# A helical minibinder against a CesT-family chaperone

Let's begin with the surface the binder covered: a patch of β-strands, with adjoining loops and a little helix, on a CesT-family type III secretion chaperone from Desulfovibrio. Our 93-residue minibinder met it with its second, third and fourth helices.

The target: MNKHMTPIFLYLNERFGPDAVQAEGEDQISLAVDERLILLHHFEVSEKLLMATGIAPLPENGREQLCLALLQGQYFFHKTSGMTLAVDTEARFVVLQLCVDADAKLMDDFATILENFVHVAAYWAETCRRLGEGAASPSAEVPLDLLTSGLRV

The starting binder: STRDRLAELLDIAQMLAAAHEAVERDPSRKRGLIEARRRLIRYDGVLRKTGDRKAQAVARALILAQSLHDPAGVVRMIIEDLRRRIAEEDRRS

Co-folded model of the target and the binder:
């Protein structure tokens, strides 16, 4: 495991226990937090750490409404707190990602970064679930004020 | 071969589905889920070396499904898709 991932791995093992954490090769860790699997990947050339987690499967119907809501939530990072909502078209999943600098100061803030990532992921997972339930409704758009008002939950 | 890789993913997906069902019935029964997830993550690492994008996409879908609050339905959908893909591979051979 490379020198940037070793402190992260030791922290996660101590915080969450060995059953929640799995290293893969030199540059990847999987973490289970609140029953959510999070992937951490180190990119040595750019010296970045990427966090990624699944948010929702892509539905067969209602993709236009879903993608509009994702893009609106992403607009100026209004509802993603600097994180990125993306679609993996091959796996057919909505994914939340966060890219941060993998430097010596990372561990100072890592617990806060991880906690915020989990909270944003939970918000968007619930939002996508609600949109999927509403996708059975004919042509109705999701009210933008609910998604953009800054309401909690 | 792609068929062999999809068959391995099917076995892993079935292990995941059984493990999720066990936790649903008894939340203390997490050992099987931990083992199935570890097997999945390890096999994803193997697949990343192969260039088989179809198998890689299925592995990613299974991994991403583990991030859902209630993943069992999605995992079963992936199992059905895997069975169809394996049948297609068998017809080509």
């Amino acid at each position: 495991m490379n020198k940037h991932m070793t402190p992260i791995f030791l922290y996660l093992n101590e915080r969450f226990g060995p059953d929640a954490v799995q290293a893969e090769g030199e540059d990847q860790i999987s973490l289970a937090v609140d029953e959510r699997l999070i992937l951490l990947h180190h990119f040595e050339v750019s010296e970045k750490l990427l966090m990624a987690t699944g948010i929702a499967p892509l539905p067969e119907n209602g993709r236009e409404q879903l993608c509009l809501a994702l893009l609106q939530g992403q607009y100026f990072f209004h509802k993603t707190s600097g994180m990125t909502l993306a679609v993996d078209t091959e796996a057919r999943f909505v994914v939340l990602q966060l890219c941060v600098d993998a430097d010596a100061k990372l561990m100072d803030d890592f617990a806060t970064i991880l906690e915020n990532f989990v909270h944003v992921a939970a918000y968007w997972a619930e939002t996508c679930r609600r949109l999927g339930e509403g996708a059975a409704s004919p042509s109705a758009e999701v009210p933008l004020d609910l998604l953009t008002s800054g309401l909690r939950v | 071969s792609t068929r062999d890789r999809l068959a391995e993913l099917l076995d892993i997906a079935q292990m995941l589905a059984a493990a999720h069902e066990a936790v649903e019935r008894d939340p203390s029964r997490k050992r099987g889920l931990i083992e199935a997830r570890r097997r999945l993550i390890r096999y994803d690492g193997v697949l990343r070396k192969t260039g088989d994008r179809k198998a890689q996409a299925v592995a990613r879908a299974l991994i991403l499904a583990q991030s859902l609050h209630d993943p069992a339905g999605v995992v079963r959908m992936i199992i059905e898709d895997l069975r169809r893909r394996i049948a297609e591979e068998d017809r080509r051979s």

Nothing here was measured: the structures were computed, and each change was judged by how a prediction rated the interface. Every step modified the best design so far, which I'll call the template.

## Step 1: D81->M

We started in the binder's helix 4 with D81->M, and predicted affinity fell sharply. The aspartate had formed a salt bridge with the target's R92, whereas the uncharged methionine only grazed the target's E90. Contacts shifted as far away as helix 2, suggesting that the charge pair had helped position the binder. The template kept D81.

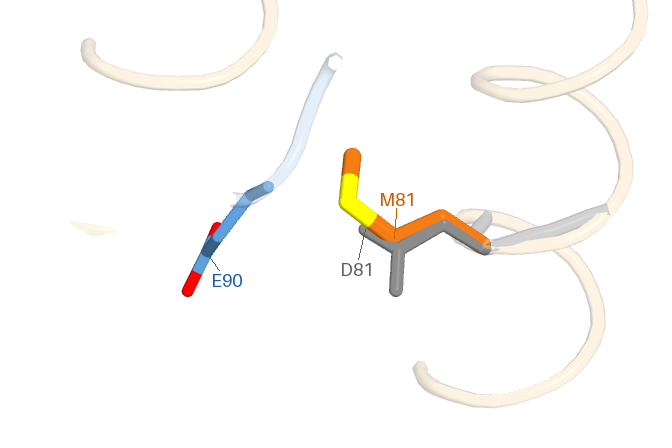
D81->M near the target's E90, with the old binder laid onto the new pose; old side chains are gray, new ones orange and target residues blue. In every panel, a dashed line is a polar contact in that particular model; the text counts only contacts that most of the models share.

## Step 2: I41->A and I63->T

Together, I41->A in helix 2 and I63->T in helix 3 were predicted to impair binding severely. The binder's I41 had rested against the target's Q22 and S30, while alanine hardly reached Q22 and E24. Threonine preserved position 63's contact with the target's L39. Lost hydrophobic bulk was a plausible cause, but neither substitution was tested alone, and both were dropped.

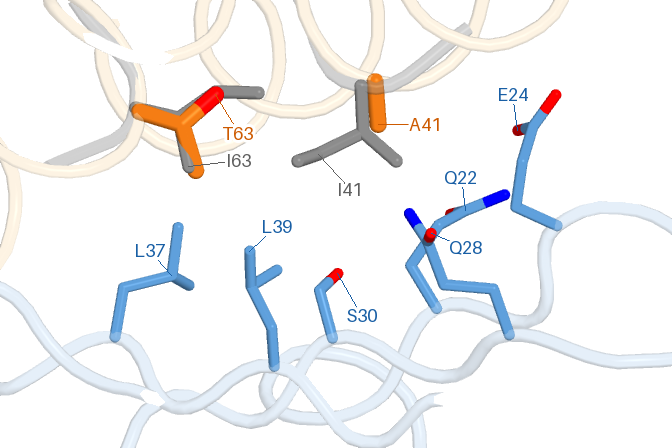
I41->A and I63->T with the target's Q22, E24, S30 and L39.

## Step 3: S67->L

With S67->L in helix 3, the modelled interaction got much weaker. Serine had nestled against the target's G54, hydrogen bonding to T53 and the backbones of L37 and G54. With leucine, the binder could not be placed reliably, so I can only infer that the larger side chain did not fit. Serine stayed.

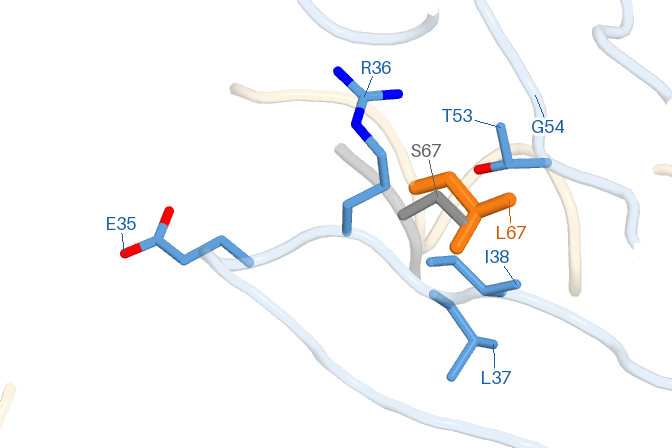
S67->L beside the target's R36, L37, T53 and G54.

## Step 4: R37->K

Predicted affinity dropped steeply with R37->K in helix 2. The binder's arginine had merely brushed the target's Q22, A32 and E35, and lysine brushed only Q22. Elsewhere, the binder's K30 lost its salt bridge to the target's E35, and its S67 lost a backbone hydrogen bond. The local contacts hardly explained so large an effect. The template was unchanged.

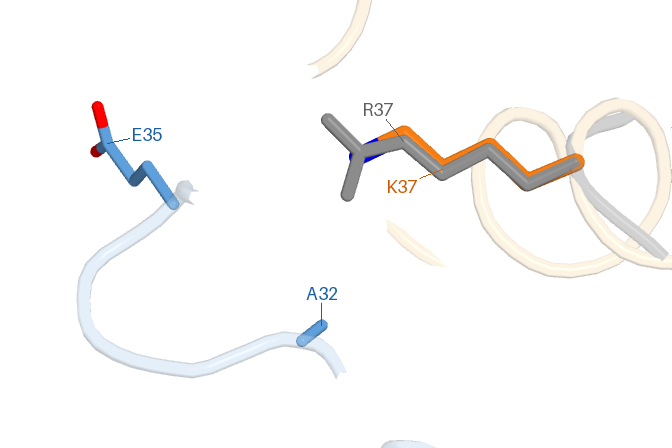
R37->K near the target's A32 and E35.

## Step 5: R53->H

R53->H, in helix 3, left predicted affinity about level. Arginine had paired with the target's E90, and histidine found no lasting partner. That salt bridge seemed dispensable, perhaps because the binder's R60 also engaged E90. With nothing gained, R53 remained.

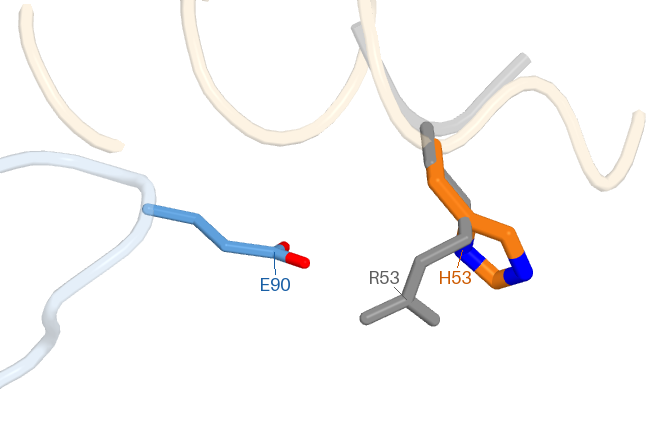
R53->H and the target's E90.

## Step 6: D44->H

D44->H, in helix 2, was predicted to improve binding. Aspartate had made no consistent contact, and histidine just reached the target's Q28. Meanwhile, the binder's R48 gained a salt bridge to the target's D27, although its S67 gave up some hydrogen bonding. Removing a negative charge may have freed R48 to reach across. This became the template.

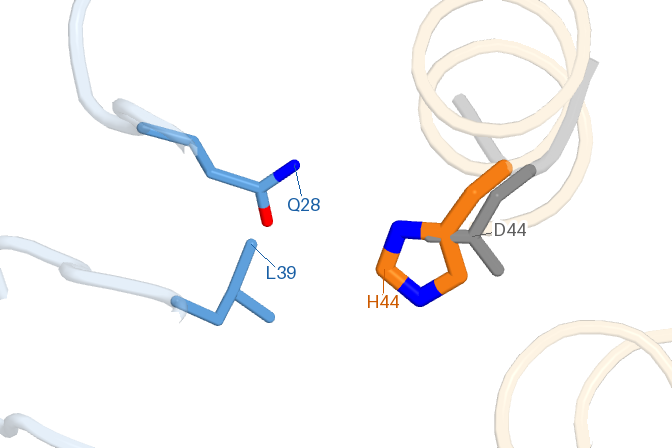
D44->H with the target's Q28 and L39.

## Step 7: R53->E and D81->P

The modelled interaction weakened greatly under R53->E and D81->P. Their salt bridges to the target's E90 and R92 vanished, as did those from the binder's R60 to the target's D88 and E90. Glutamate may have repelled E90, and proline, besides lacking charge, may have distorted helix 4. Losing D81 had been costly before, but here the blame could not be divided. Neither was kept.

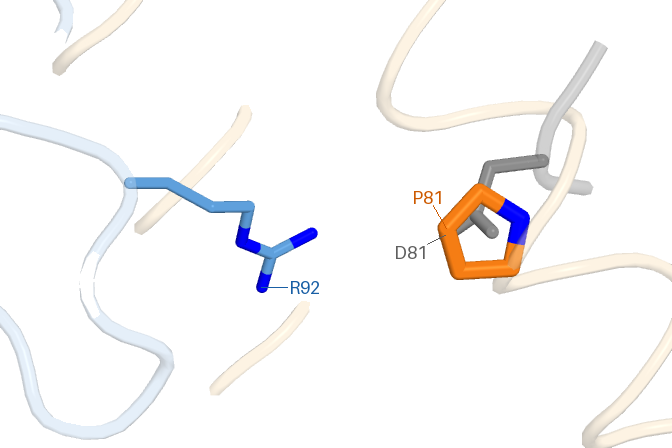
D81->P opposite the target's R92.

## Step 8: L68->V

Predicted affinity rose with L68->V, in the loop after helix 3. Leucine had lain against the target's A56, P57 and F93, and valine retained A56 and F93. No new contact explained the gain, though the shorter side chain may have sat more comfortably. Valine entered the template.

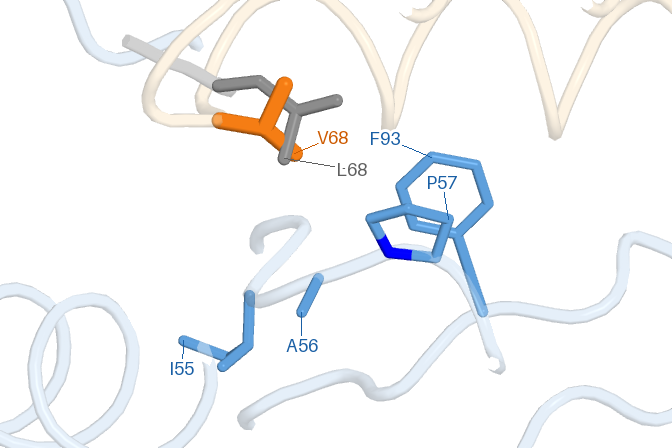
L68->V against the target's A56, P57 and F93.

## Step 9: H44->Q and L64->W

When H44->Q in helix 2 came with L64->W in helix 3, the modelled interaction got stronger. Glutamine turned a glancing contact with the target's Q28 into a hydrogen bond, and the binder's R48 gained one to the backbone of the target's E24.

Now consider position 64. Leucine had covered the target's G54, F93 and V95. Tryptophan kept those, extended to L39, A52 and T53, and hydrogen bonded to D88. A broad ring with an NH donor suits a hydrophobic floor bordered by an acid. Either substitution, or both, could have produced the gain, and both went into the template.

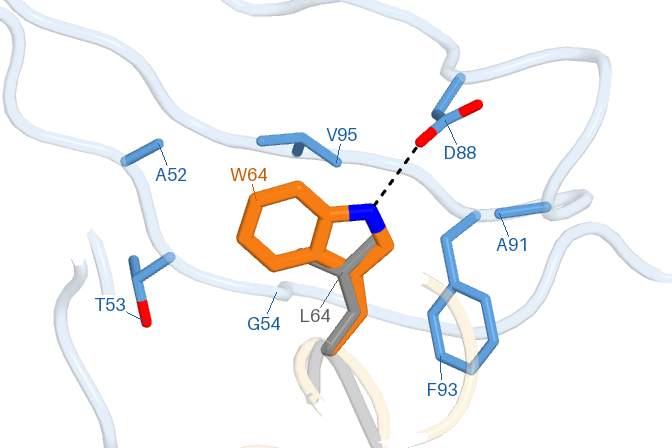
L64->W among the target's A52, T53, G54, D88, F93 and V95.

## Step 10: R37->K

On this template, R37->K made little difference to predicted affinity. The binder's arginine had skimmed the target's Q22 and A32, and lysine skimmed Q22 alone. Recall the steep fall in step 4: the intervening changes may have made the interface more forgiving, though these contacts could not show that. Arginine was retained.

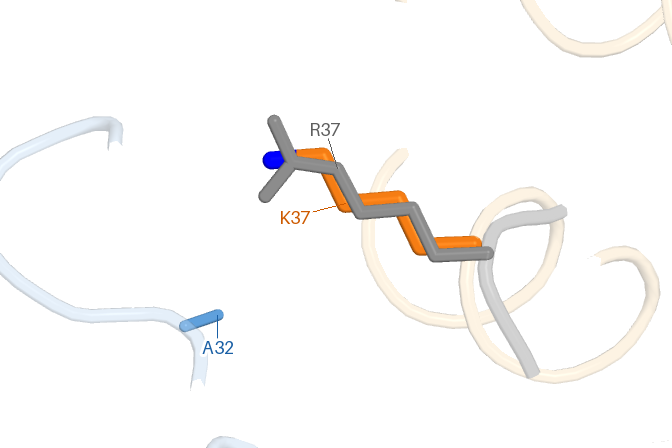
R37->K beside the target's A32.

## Step 11: I63->L and S67->Q

I63->L and S67->Q, both in helix 3, lowered predicted affinity drastically. Leucine gave up isoleucine's contact with the target's L39 and only grazed L37, and the binder's W64 lost L39 too. Glutamine still hydrogen bonded to the target's T53 and L37 backbone, so those bonds were not enough. Crowding at 67 would fit step 3, but position 63 may have contributed. The pair was discarded.

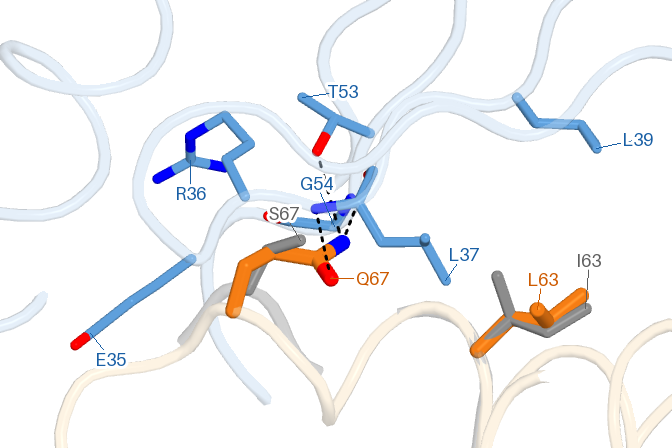
S67->Q and I63->L with the target's R36, L37, L39 and T53.

## Step 12: R85->K

R85->K, in helix 4, was predicted neither to improve nor to impair binding. The binder's arginine had sat near the like charge of the target's R92, and lysine stayed clear of the target. Any repulsion was apparently minor, and the template stood.

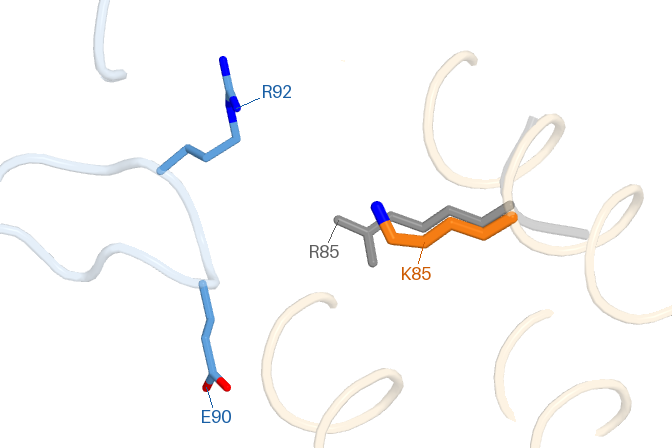
R85->K near the target's E90 and R92.

## Step 13: A57->V

The modelled interaction held steady with A57->V in helix 3. Alanine and valine both leaned on the target's E90, so the extra carbon atoms found no new partner. Alanine stayed.

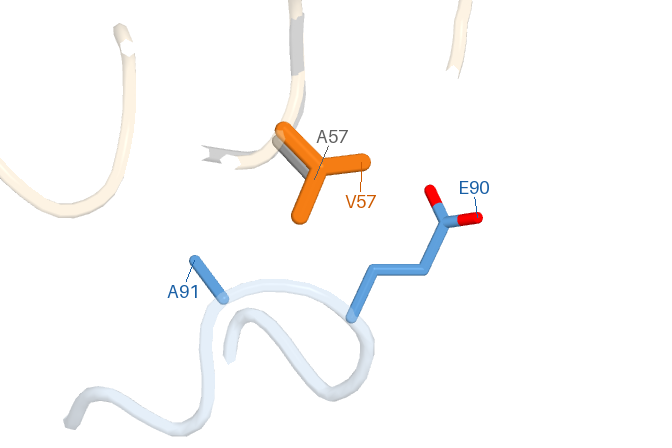
A57->V next to the target's E90 and A91.

## Step 14: S67->G and V68->S

Predicted affinity scarcely moved with S67->G and V68->S, where helix 3 runs into the loop. Glycine kept the backbone hydrogen bond to the target's R36 but lost serine's bonds to L37 and T53. At 68, serine held the target's F93 and let go of A56 and P57. New contacts may have compensated, including a backbone hydrogen bond from the binder's Q66 to the target's L37. Small size at 67 therefore seemed to matter more than the hydroxyl. Neither substitution was adopted.

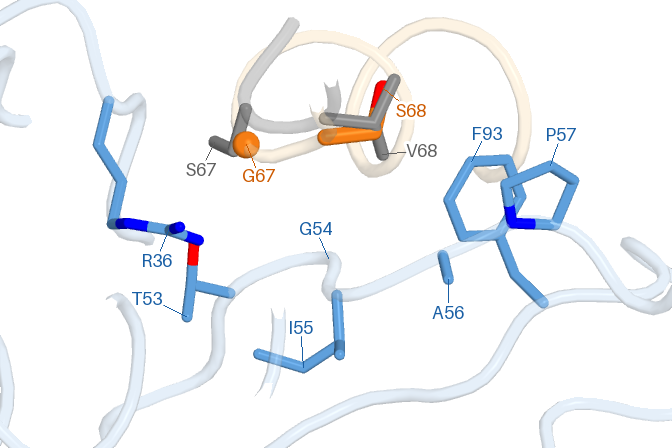
S67->G and V68->S with the target's R36, T53, A56, P57 and F93.

## Step 15: R31->H

R31->H, in helix 2, had no clear effect on the modelled interaction. Arginine's salt bridge to the target's D19 disappeared, and histidine put nothing in its place, so this pair apparently contributed little. The template kept R31.

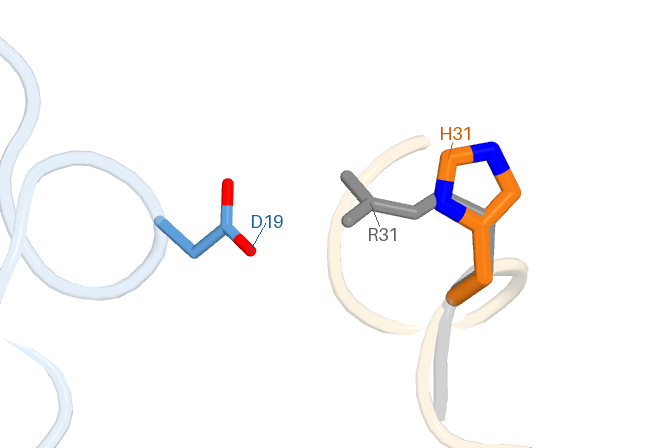
R31->H and the target's D19.

## Step 16: V68->Y

With V68->Y in the loop, predicted affinity was much the same. Valine had by now been touching the target's A56, P57 and F93, and tyrosine kept A56 and P57 only. The site seemed to accept a ring without rewarding it, and valine remained.

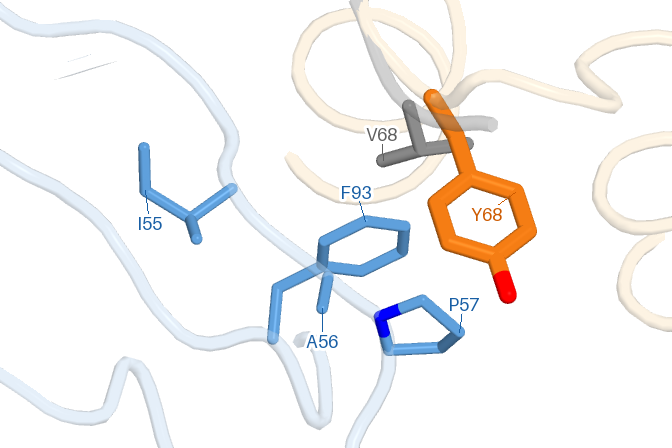
V68->Y against the target's A56, P57 and F93.

## The final design and what the target wants

The best design came from step 9 and carried D44->Q, L64->W and L68->V. Its interface was confidently modelled, and its predicted affinity was far above the starting binder's.

The final binder: STRDRLAELLDIAQMLAAAHEAVERDPSRKRGLIEARRRLIRYQGVLRKTGDRKAQAVARALIWAQSVHDPAGVVRMIIEDLRRRIAEEDRRS

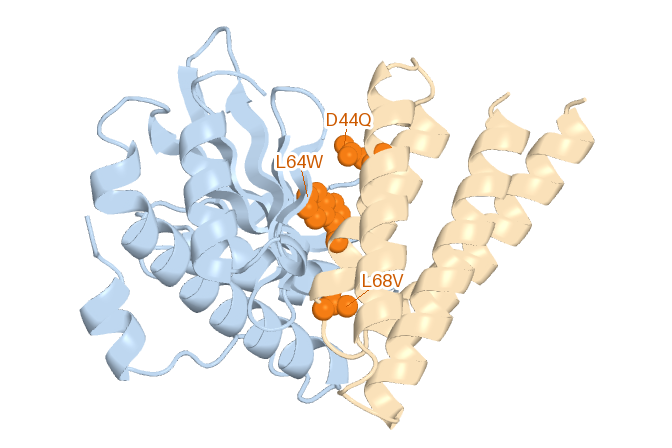
The whole final complex, with the target pale blue, the binder pale orange and side chains that differ from the start as orange spheres.

So what did the predictions favor? At the centre, they favored tryptophan at binder position 64, covering the target's strands around G54, F93 and V95 and bonding to D88. Alongside it came glutamine at 44, facing the target's Q28, with the binder's R48 reaching D27. Those two substitutions arrived together, although replacing the aspartate at 44 had already helped alone.

They also favored an acid at binder position 81 opposite the target's R92, and a small residue at 67. Valine beat leucine at 68, though that position tolerated variety. The isoleucines at 41 and 63 looked worth keeping, on the evidence of paired changes only. The binder's R38 and R60 supplied hydrogen bonds and salt bridges but were never substituted, while the bridges from its R31 and R53 appeared expendable.

Above all, the predictions argued against bulk at 67 and against removing the charge at 81. And as position 37 showed, even a conservative substitution had to be judged on the template that carried it.